Minibinder design against a Salmonella enterica autotransporter-associated beta strand repeat-containing protein

The binder covers an exposed strand edge and the neighboring loops of its target, an autotransporter-associated beta strand repeat-containing protein from Salmonella enterica. In the 84-residue starting design, strand 2 pairs with that edge while helix 3 lies along an adjacent loop. The structures here are models, so every effect on binding is a prediction rather than a measurement.

Target sequence: GAEHRRHVDNAISGSGQVEKSGDGTLTLSGSNTYTGGTLISGGTLVASNVEALGSGDVTNDAVLELNTGGDFTNNISGSGQVVKSGDETLTLSGANSYTGGTLISSGTLVANDVNALGTGDVTDDATLELNTGGDF

Starting design: MKIILKNIDEMSEEEWKYLGLSKEDVEKLKKASEEGDVDELIDLVNEIMEKQGAKLVIKVEPDGLVMIVINDKGEEIFEIELLN

Predicted starting complex, target first:
């Protein structure tokens, strides 16, 4: 069916986990402080702020879209895809292990470690900056 | 936008207390729902997440958005349906 998009601009806090489910797209744009981590079990979660997913680990079993610049420091795991969108420059600096691949659709994605993009394929339709000596 | 509070309206006061909700919590949730005050509903969800370490599930459906609050025992406390 048609993709459905919702936004949550309110700050989300507390010690629990936030799970995004369902086939639609959710955008989190607040500076969020929850510490229990994020689970993406369906559809697309768009983080429009590097603090949008709090401070805990991200388990991405669907699609995580990073539409922001800055330094995304959360650790990303799971079987899903990571998408860099938007025109800004974004650094992934977490300890990442996701397997669903990386799509760079706009702007610049910076990787300072060969493992910063997990283990899946990288599709670079924009700019990838590698500050490593390894293959991608 | 139509707001529906599920599970709260069907529960007794003893069931609310078992799930960790005070009478005041329930009254605030009902009032914010009746008034269509989405910001207040989210603020109340945050208070409960802080008090109980609750998990928040945000499910995006074709006709709206569902927020499900689950306690640290894995039991659904309540859910808020935000319908188009």
């Amino acid at each position: 069916g048609a993709e459905h998009r919702r936004h949550v601009d309110n700050a989300i806090s507390g010690s629990g986990q936030v799970e995004k489910s369902g086939d639609g797209t959710l955008t989190l744009s607040g500076s969020n402080t929850y510490t229990g981590g994020t689970l993406i079990s369906g559809g697309t979660l768009v983080a429009s702020n590097v603090e949008a997913l709090g401070s805990g680990d991200v388990t991405n079993d669907a699609v995580l879209e990073l539409n922001t610049g800055g330094d995304f420091t959360n650790n990303i795991s799971g079987s899903g895809q990571v998408v860099k969108s938007g025109d800004e420059t974004l650094t992934l600096s977490g300890a990442n292990s996701y397997t669903g691949g990386t799509l760079i659709s706009s702007g610049t994605l910076v990787a300072n470690d060969v493992n910063a993009l997990g283990t899946g394929d990288v599709t670079d339709d924009a700019t990838l900056e590698l500050n490593t000596g390894g293959d991608f | 936008m139509k707001i529906i509070l599920k599970n709260i309206d069907e529960m007794s006061e003893e069931e609310w207390k078992y799930l960790g909700l005070s009478k005041e919590d329930v009254e605030k949730l009902k009032k914010a729902s009746e008034e269509g005050d989405v910001d207040e509903l989210i603020d109340l969800v945050n208070e409960i997440m802080e008090k109980q370490g609750a998990k928040l599930v945000i499910k995006v459906e074709p006709d709206g958005l569902v927020m499900i609050v689950i306690n640290d025992k894995g039991e659904e406390i309540f859910e808020i349906e935000l319908l188009n």

Each design is made from and compared with the incumbent, the best design so far. All mutations are in the binder.

Mutating valine 57 to histidine is computed to be neutral. This strand 2 residue still rests against target Glu19 and adds a hydrogen bond to target Ser21, with no net predicted benefit. The starting design remains the incumbent.

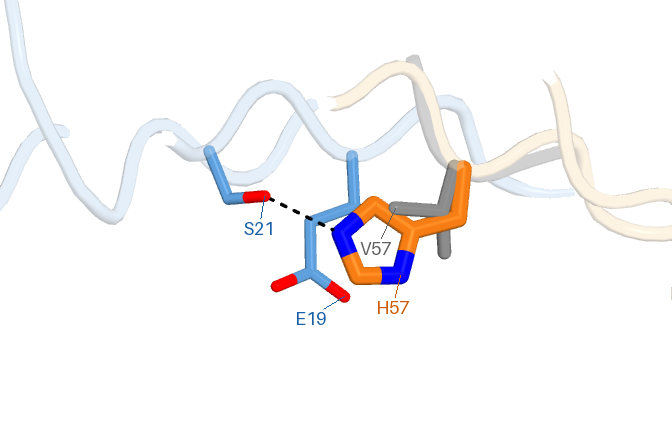
Valine 57 to histidine beside target Glu19 and Ser21, with the old side chain gray, the new one orange and target residues blue. Each close-up shows one of several predicted models, with close polar atoms joined by dashes; a bond that most other predictions lack is treated as absent in the text.

Combining asparagine 46 to glutamate, glutamate 50 to aspartate and proline 62 to threonine is expected to reduce affinity. On helix 3, position 46 loses its hydrogen bonds to the backbone of target Ala11 and Ser13, and position 50 loses its bond to Ser13. In a binder loop, Thr62 only grazes target His4, against which proline rested. Any of these losses could contribute.

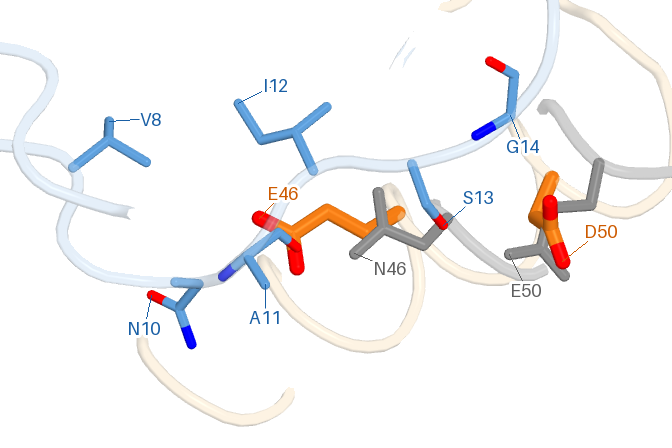
Asparagine 46 to glutamate and glutamate 50 to aspartate, near target Asn10 through Gly14.

Valine 60 to proline is computed to be favorable and gives a new incumbent. Lacking an amide hydrogen, proline gives up the strand 2 backbone bond to target Ser21. It keeps contact with target Lys20, Gly24 and Leu26, reaches Arg6 and Thr25, and accepts a hydrogen bond from His4. The backbones of binder Glu61 and Gly64 also engage target Arg6, suggesting that the ring helps shape the strand's end to this patch.

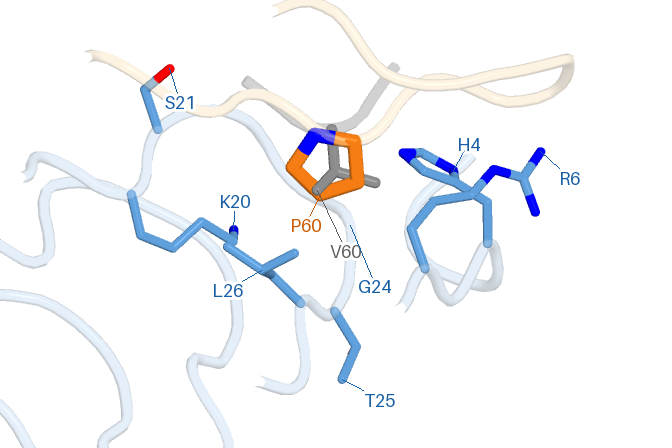
Valine 60 to proline among target His4, Arg6, Lys20, Ser21 and Leu26.

Lysine 55 to glutamate is expected to reduce affinity sharply. On strand 2, Lys55 hydrogen bonds to target Gln17 and forms a salt bridge with target Glu19. Glutamate loses both interactions and probably adds repulsion near that acidic side chain.

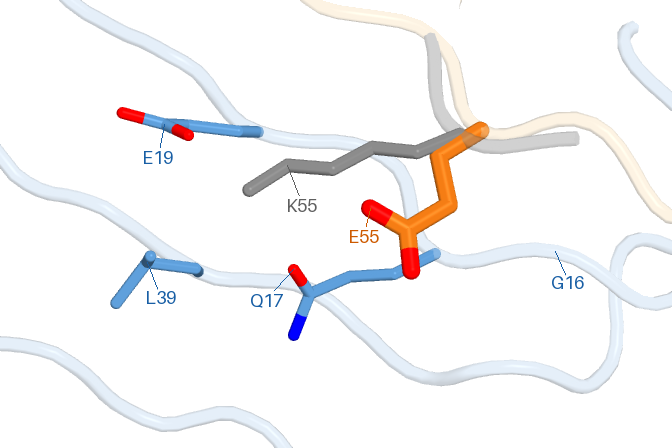
Lysine 55 to glutamate beside target Gln17 and Glu19.

A design with proline 60 to valine, glutamate 61 to lysine and valine 66 to alanine leaves predicted affinity about the same. Val60 recovers its backbone bond to target Ser21, position 61 loses its bond to target Arg6, and position 66 on strand 3 has no lasting target contact either way. Proline thus seems dispensable in this combination, though the incumbent keeps it.

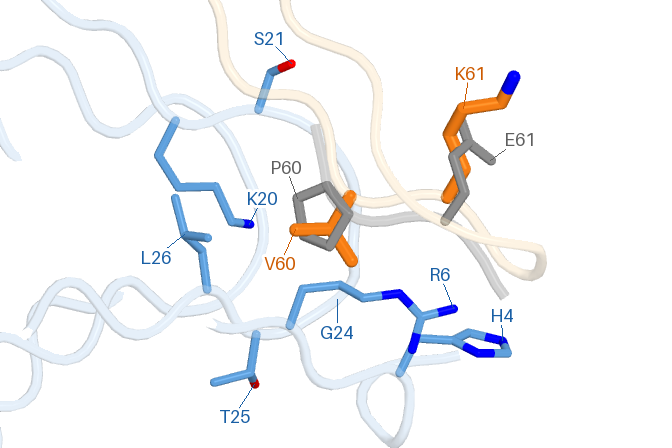
Proline 60 to valine and glutamate 61 to lysine, near target His4, Arg6 and Ser21.

Together, alanine 54 to tyrosine, leucine 56 to aspartate and glycine 64 to alanine are computed to be strongly unfavorable, and no reliable bound arrangement emerges. In the incumbent, Ala54 skims target Gly16 and Gln17, Leu56 pairs with the backbone of target Gln17 and Glu19, and Gly64 bonds to target Arg6. Aspartate, a poor strand former, could disrupt the pairing, but its effect is not isolated.

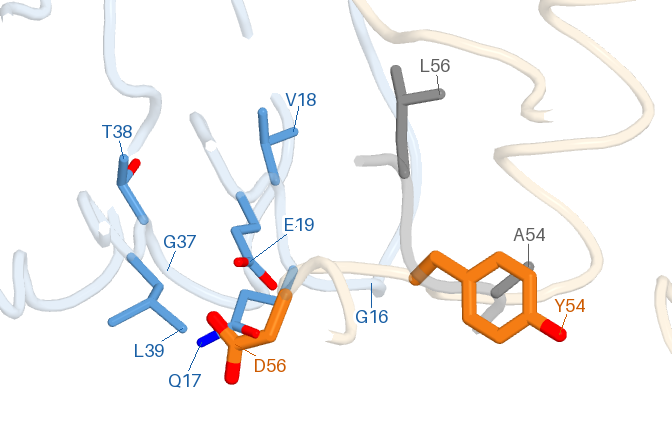
Leucine 56 to aspartate and alanine 54 to tyrosine, overlaid on the incumbent's pose near target Gly16 through Glu19.

For leucine 65 to serine, a large reduction in affinity is expected. Leu65 on strand 3 lies against target Arg6, which the small, polar serine hardly reaches. Binder Pro60 also loses its bond to target His4, so leucine's nonpolar bulk may support this whole corner.

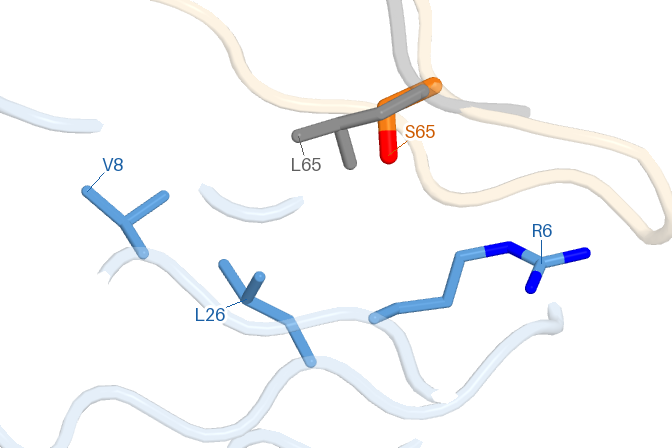
Leucine 65 to serine near target Arg6, Val8 and Leu26.

Valine 57 to tyrosine is computed to be unfavorable. Tyrosine keeps contact with target Glu19 and bonds to Ser21 just as histidine does, so these contacts do not explain the result. Binder Met49 loses contact with target Ile12, but that also happens in an earlier neutral design.

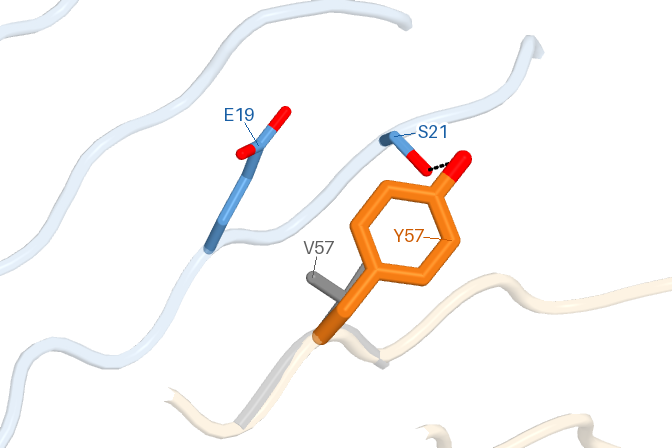
Valine 57 to tyrosine beside target Glu19 and Ser21.

Aspartate 25 to phenylalanine is expected to enhance affinity and joins Pro60 in the incumbent. Neither residue makes a persistent target contact from this helix 2 position, so the interface offers no explanation.

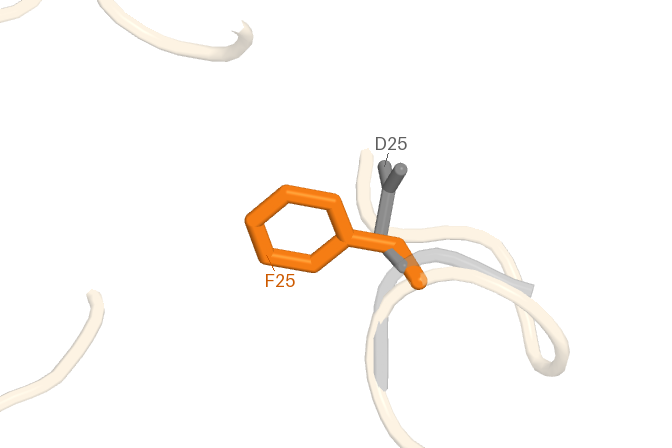
Aspartate 25 to phenylalanine, with no target residue near enough to show.

The combination of asparagine 46 to serine, aspartate 72 to proline and asparagine 84 to aspartate is computed to be favorable, and all three are carried forward. Ser46 keeps the bond to the backbone of target Ser13 but drops the one to Ala11. Binder Met49 gains backbone bonds with target Ser15 and Gly16, and binder Glu50 shifts its bond from target Ser13 to the Ser15 backbone, as though a smaller residue lets helix 3 settle differently. At the binder's C terminus, Asp84 turns a glancing contact with target Arg6 into a salt bridge, while loop position 72 stays off the interface. No single mutation can be credited.

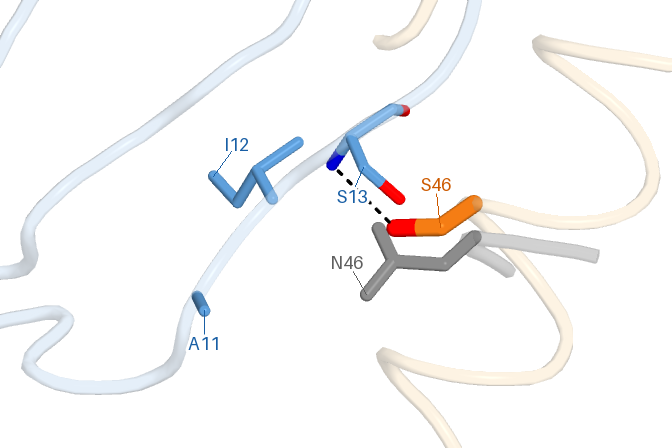
Asparagine 46 to serine beside target Ala11, Ile12 and Ser13.

Aspartate 39 to glutamate, serine 46 to aspartate and lysine 55 to glutamine are jointly expected to reduce affinity. Glu39 bonds to target Asn10 through its backbone instead of its side chain, and Asp46 adds a bond to target Ser13, but binder Met49 loses its bonds to target Ser15 and Gly16. Gln55 forfeits the bond to target Gln17 and the salt bridge to Glu19. This fits the earlier result at position 55, although the helix mutations may share responsibility.

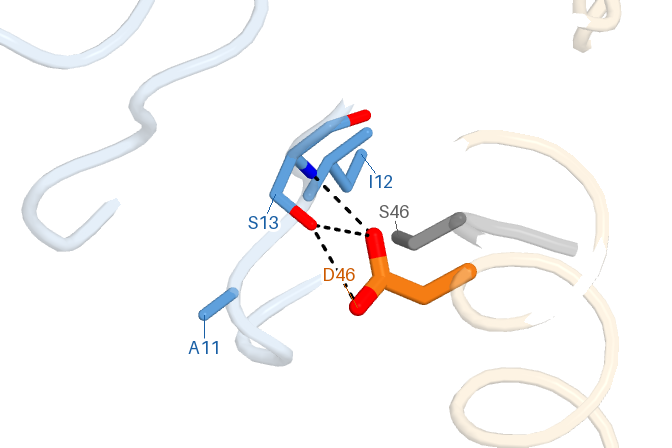
Serine 46 to aspartate beside target Ala11, Ile12 and Ser13.

Leucine 56 to lysine is computed to be highly unfavorable, leaving the binder without a dependable placement. Besides pairing with the target strand, the incumbent's Leu56 sits against target Ile12. Both designs with a charge here fare similarly, whichever its sign, which suggests a need for a nonpolar side chain.

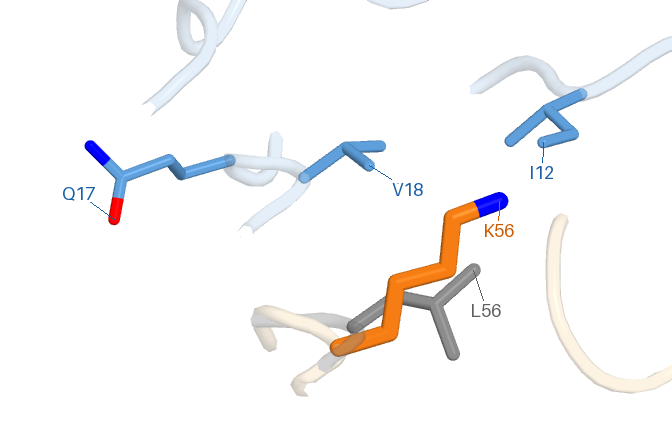
Leucine 56 to lysine, overlaid on the incumbent's pose near target Ile12, Gln17 and Val18.

With isoleucine 58 to leucine, predicted affinity is essentially unchanged. Both strand 2 residues cover target Val18 and Leu26 and keep the backbone bonds to target Glu19 and Ser21. This hydrophobic patch apparently accepts either shape, and isoleucine stays.

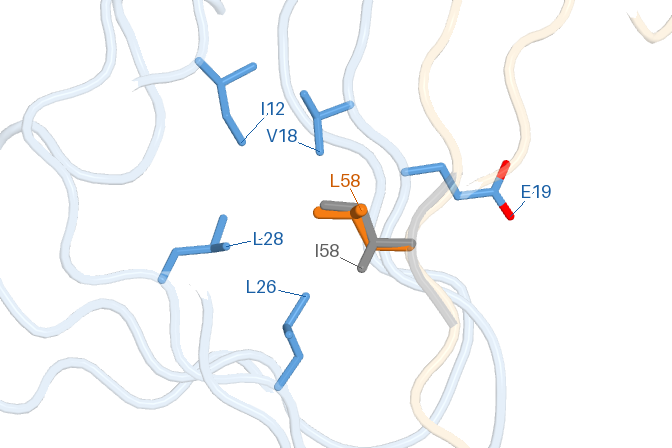
Isoleucine 58 to leucine near target Val18, Glu19 and Leu26.

Valine 57 to aspartate is computed to be neutral and is not kept. It gains a hydrogen bond to target Ser21 while placing a like charge beside target Glu19. These effects might cancel, but the Ser21 bond brings no predicted gain with histidine or tyrosine either.

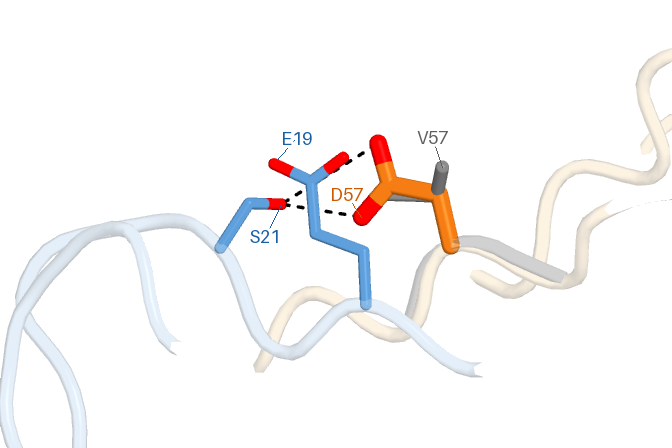
Valine 57 to aspartate beside target Glu19 and Ser21.

Lysine 59 to glutamate is expected to make little difference to affinity, so the incumbent stands. Either strand 2 residue lies against target Ser21 and Gly22, and glutamate adds a bond to Ser21. These uncharged neighbors may explain why charge reversal is tolerated here, unlike at binder position 55.

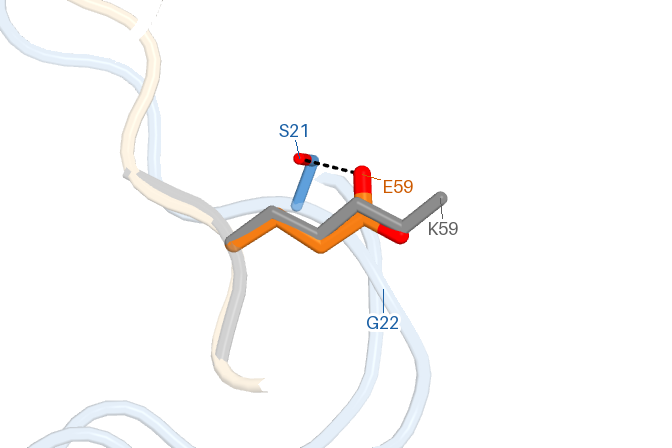
Lysine 59 to glutamate beside target Ser21 and Gly22.

On its own, glutamate 61 to lysine is computed to be neutral, and glutamate is retained. Both residues bond to target Arg6 through the binder backbone, which probably makes the side chain secondary.

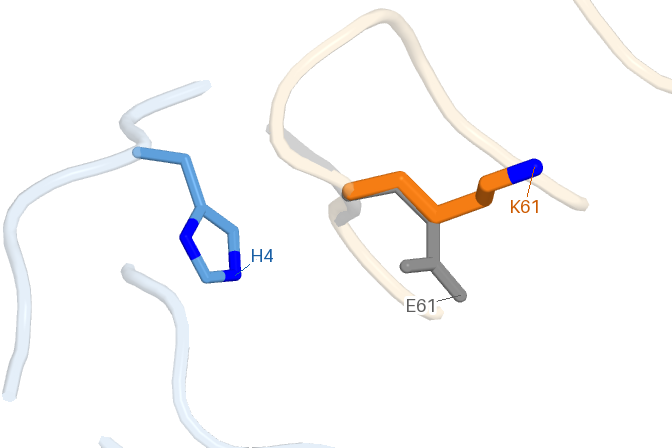
Glutamate 61 to lysine near target His4.

Aspartate 9 to isoleucine leaves expected affinity level and is not adopted. This binder loop position has no sustained target contact before or after.

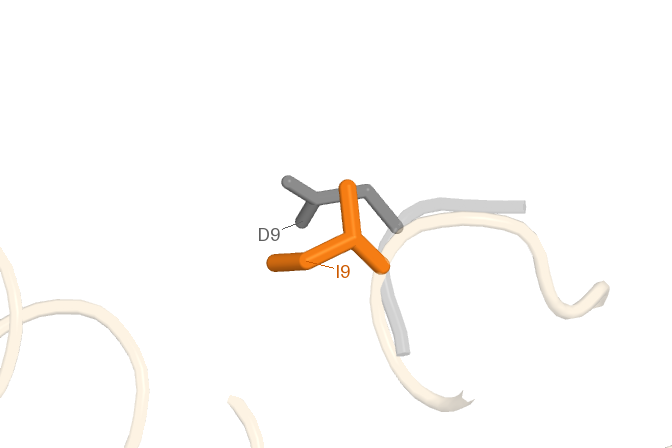
Aspartate 9 to isoleucine, with no target residue near enough to show.

Glycine 53 to serine is computed to be neither favorable nor unfavorable. In this binder loop, glycine only brushes target Ser15 and Gly16, whereas serine hydrogen bonds to Ser15. The new bond may merely replace one with water, and glycine stays.

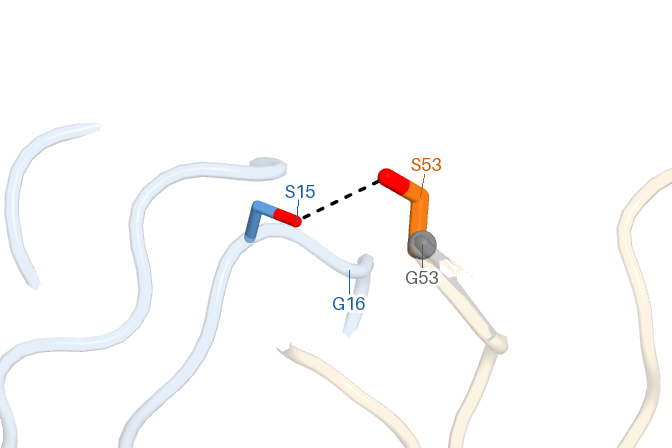
Glycine 53 to serine beside target Ser15 and Gly16.

The best design overall carries aspartate 25 to phenylalanine, asparagine 46 to serine, valine 60 to proline, aspartate 72 to proline and asparagine 84 to aspartate. It is computed to be far more favorable than the start, and its interface is modeled with confidence.

Final design: MKIILKNIDEMSEEEWKYLGLSKEFVEKLKKASEEGDVDELIDLVSEIMEKQGAKLVIKPEPDGLVMIVINPKGEEIFEIELLD

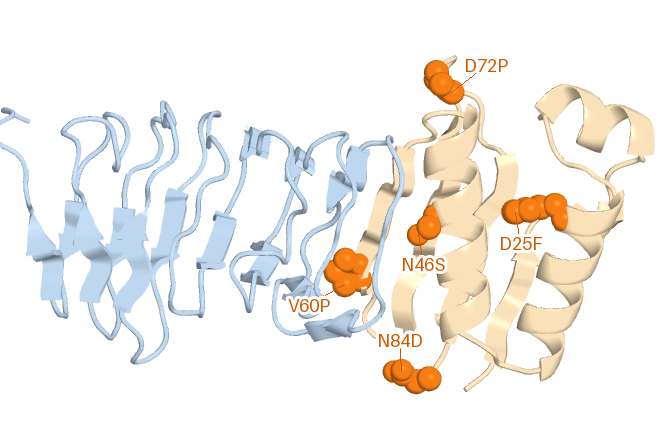
The final complex, with the target pale blue, the binder pale orange and side chains that differ from the start as orange spheres.

Against this target, the predictions favor a binder strand whose positions 56 and 58 pair with the backbone from target Gln17 to Ser21. Nonpolar side chains suit both: leucine at 56 against target Ile12, and isoleucine or leucine at 58 against target Val18 and Leu26. Lysine at 55 complements target Gln17 and Glu19. Around target His4 and Arg6, the models favor leucine at 65 and proline at 60, although valine does as well in one combination. Binder Ser46 against target Ser13 and binder Asp84 against target Arg6 are supported only as a group with Pro72, while the preference for Phe25 is unexplained.

The predictions argue against a charge at binder position 56, loss of the positive charge at 55, serine at 65 and tyrosine at 57. Positions 59 and 61 tolerate either charge, and extra hydrogen bonds from 53, 57 or 59 bring no computed gain. Above all, the models favor preserving the paired strand, its nonpolar contacts and the salt bridge to target Glu19.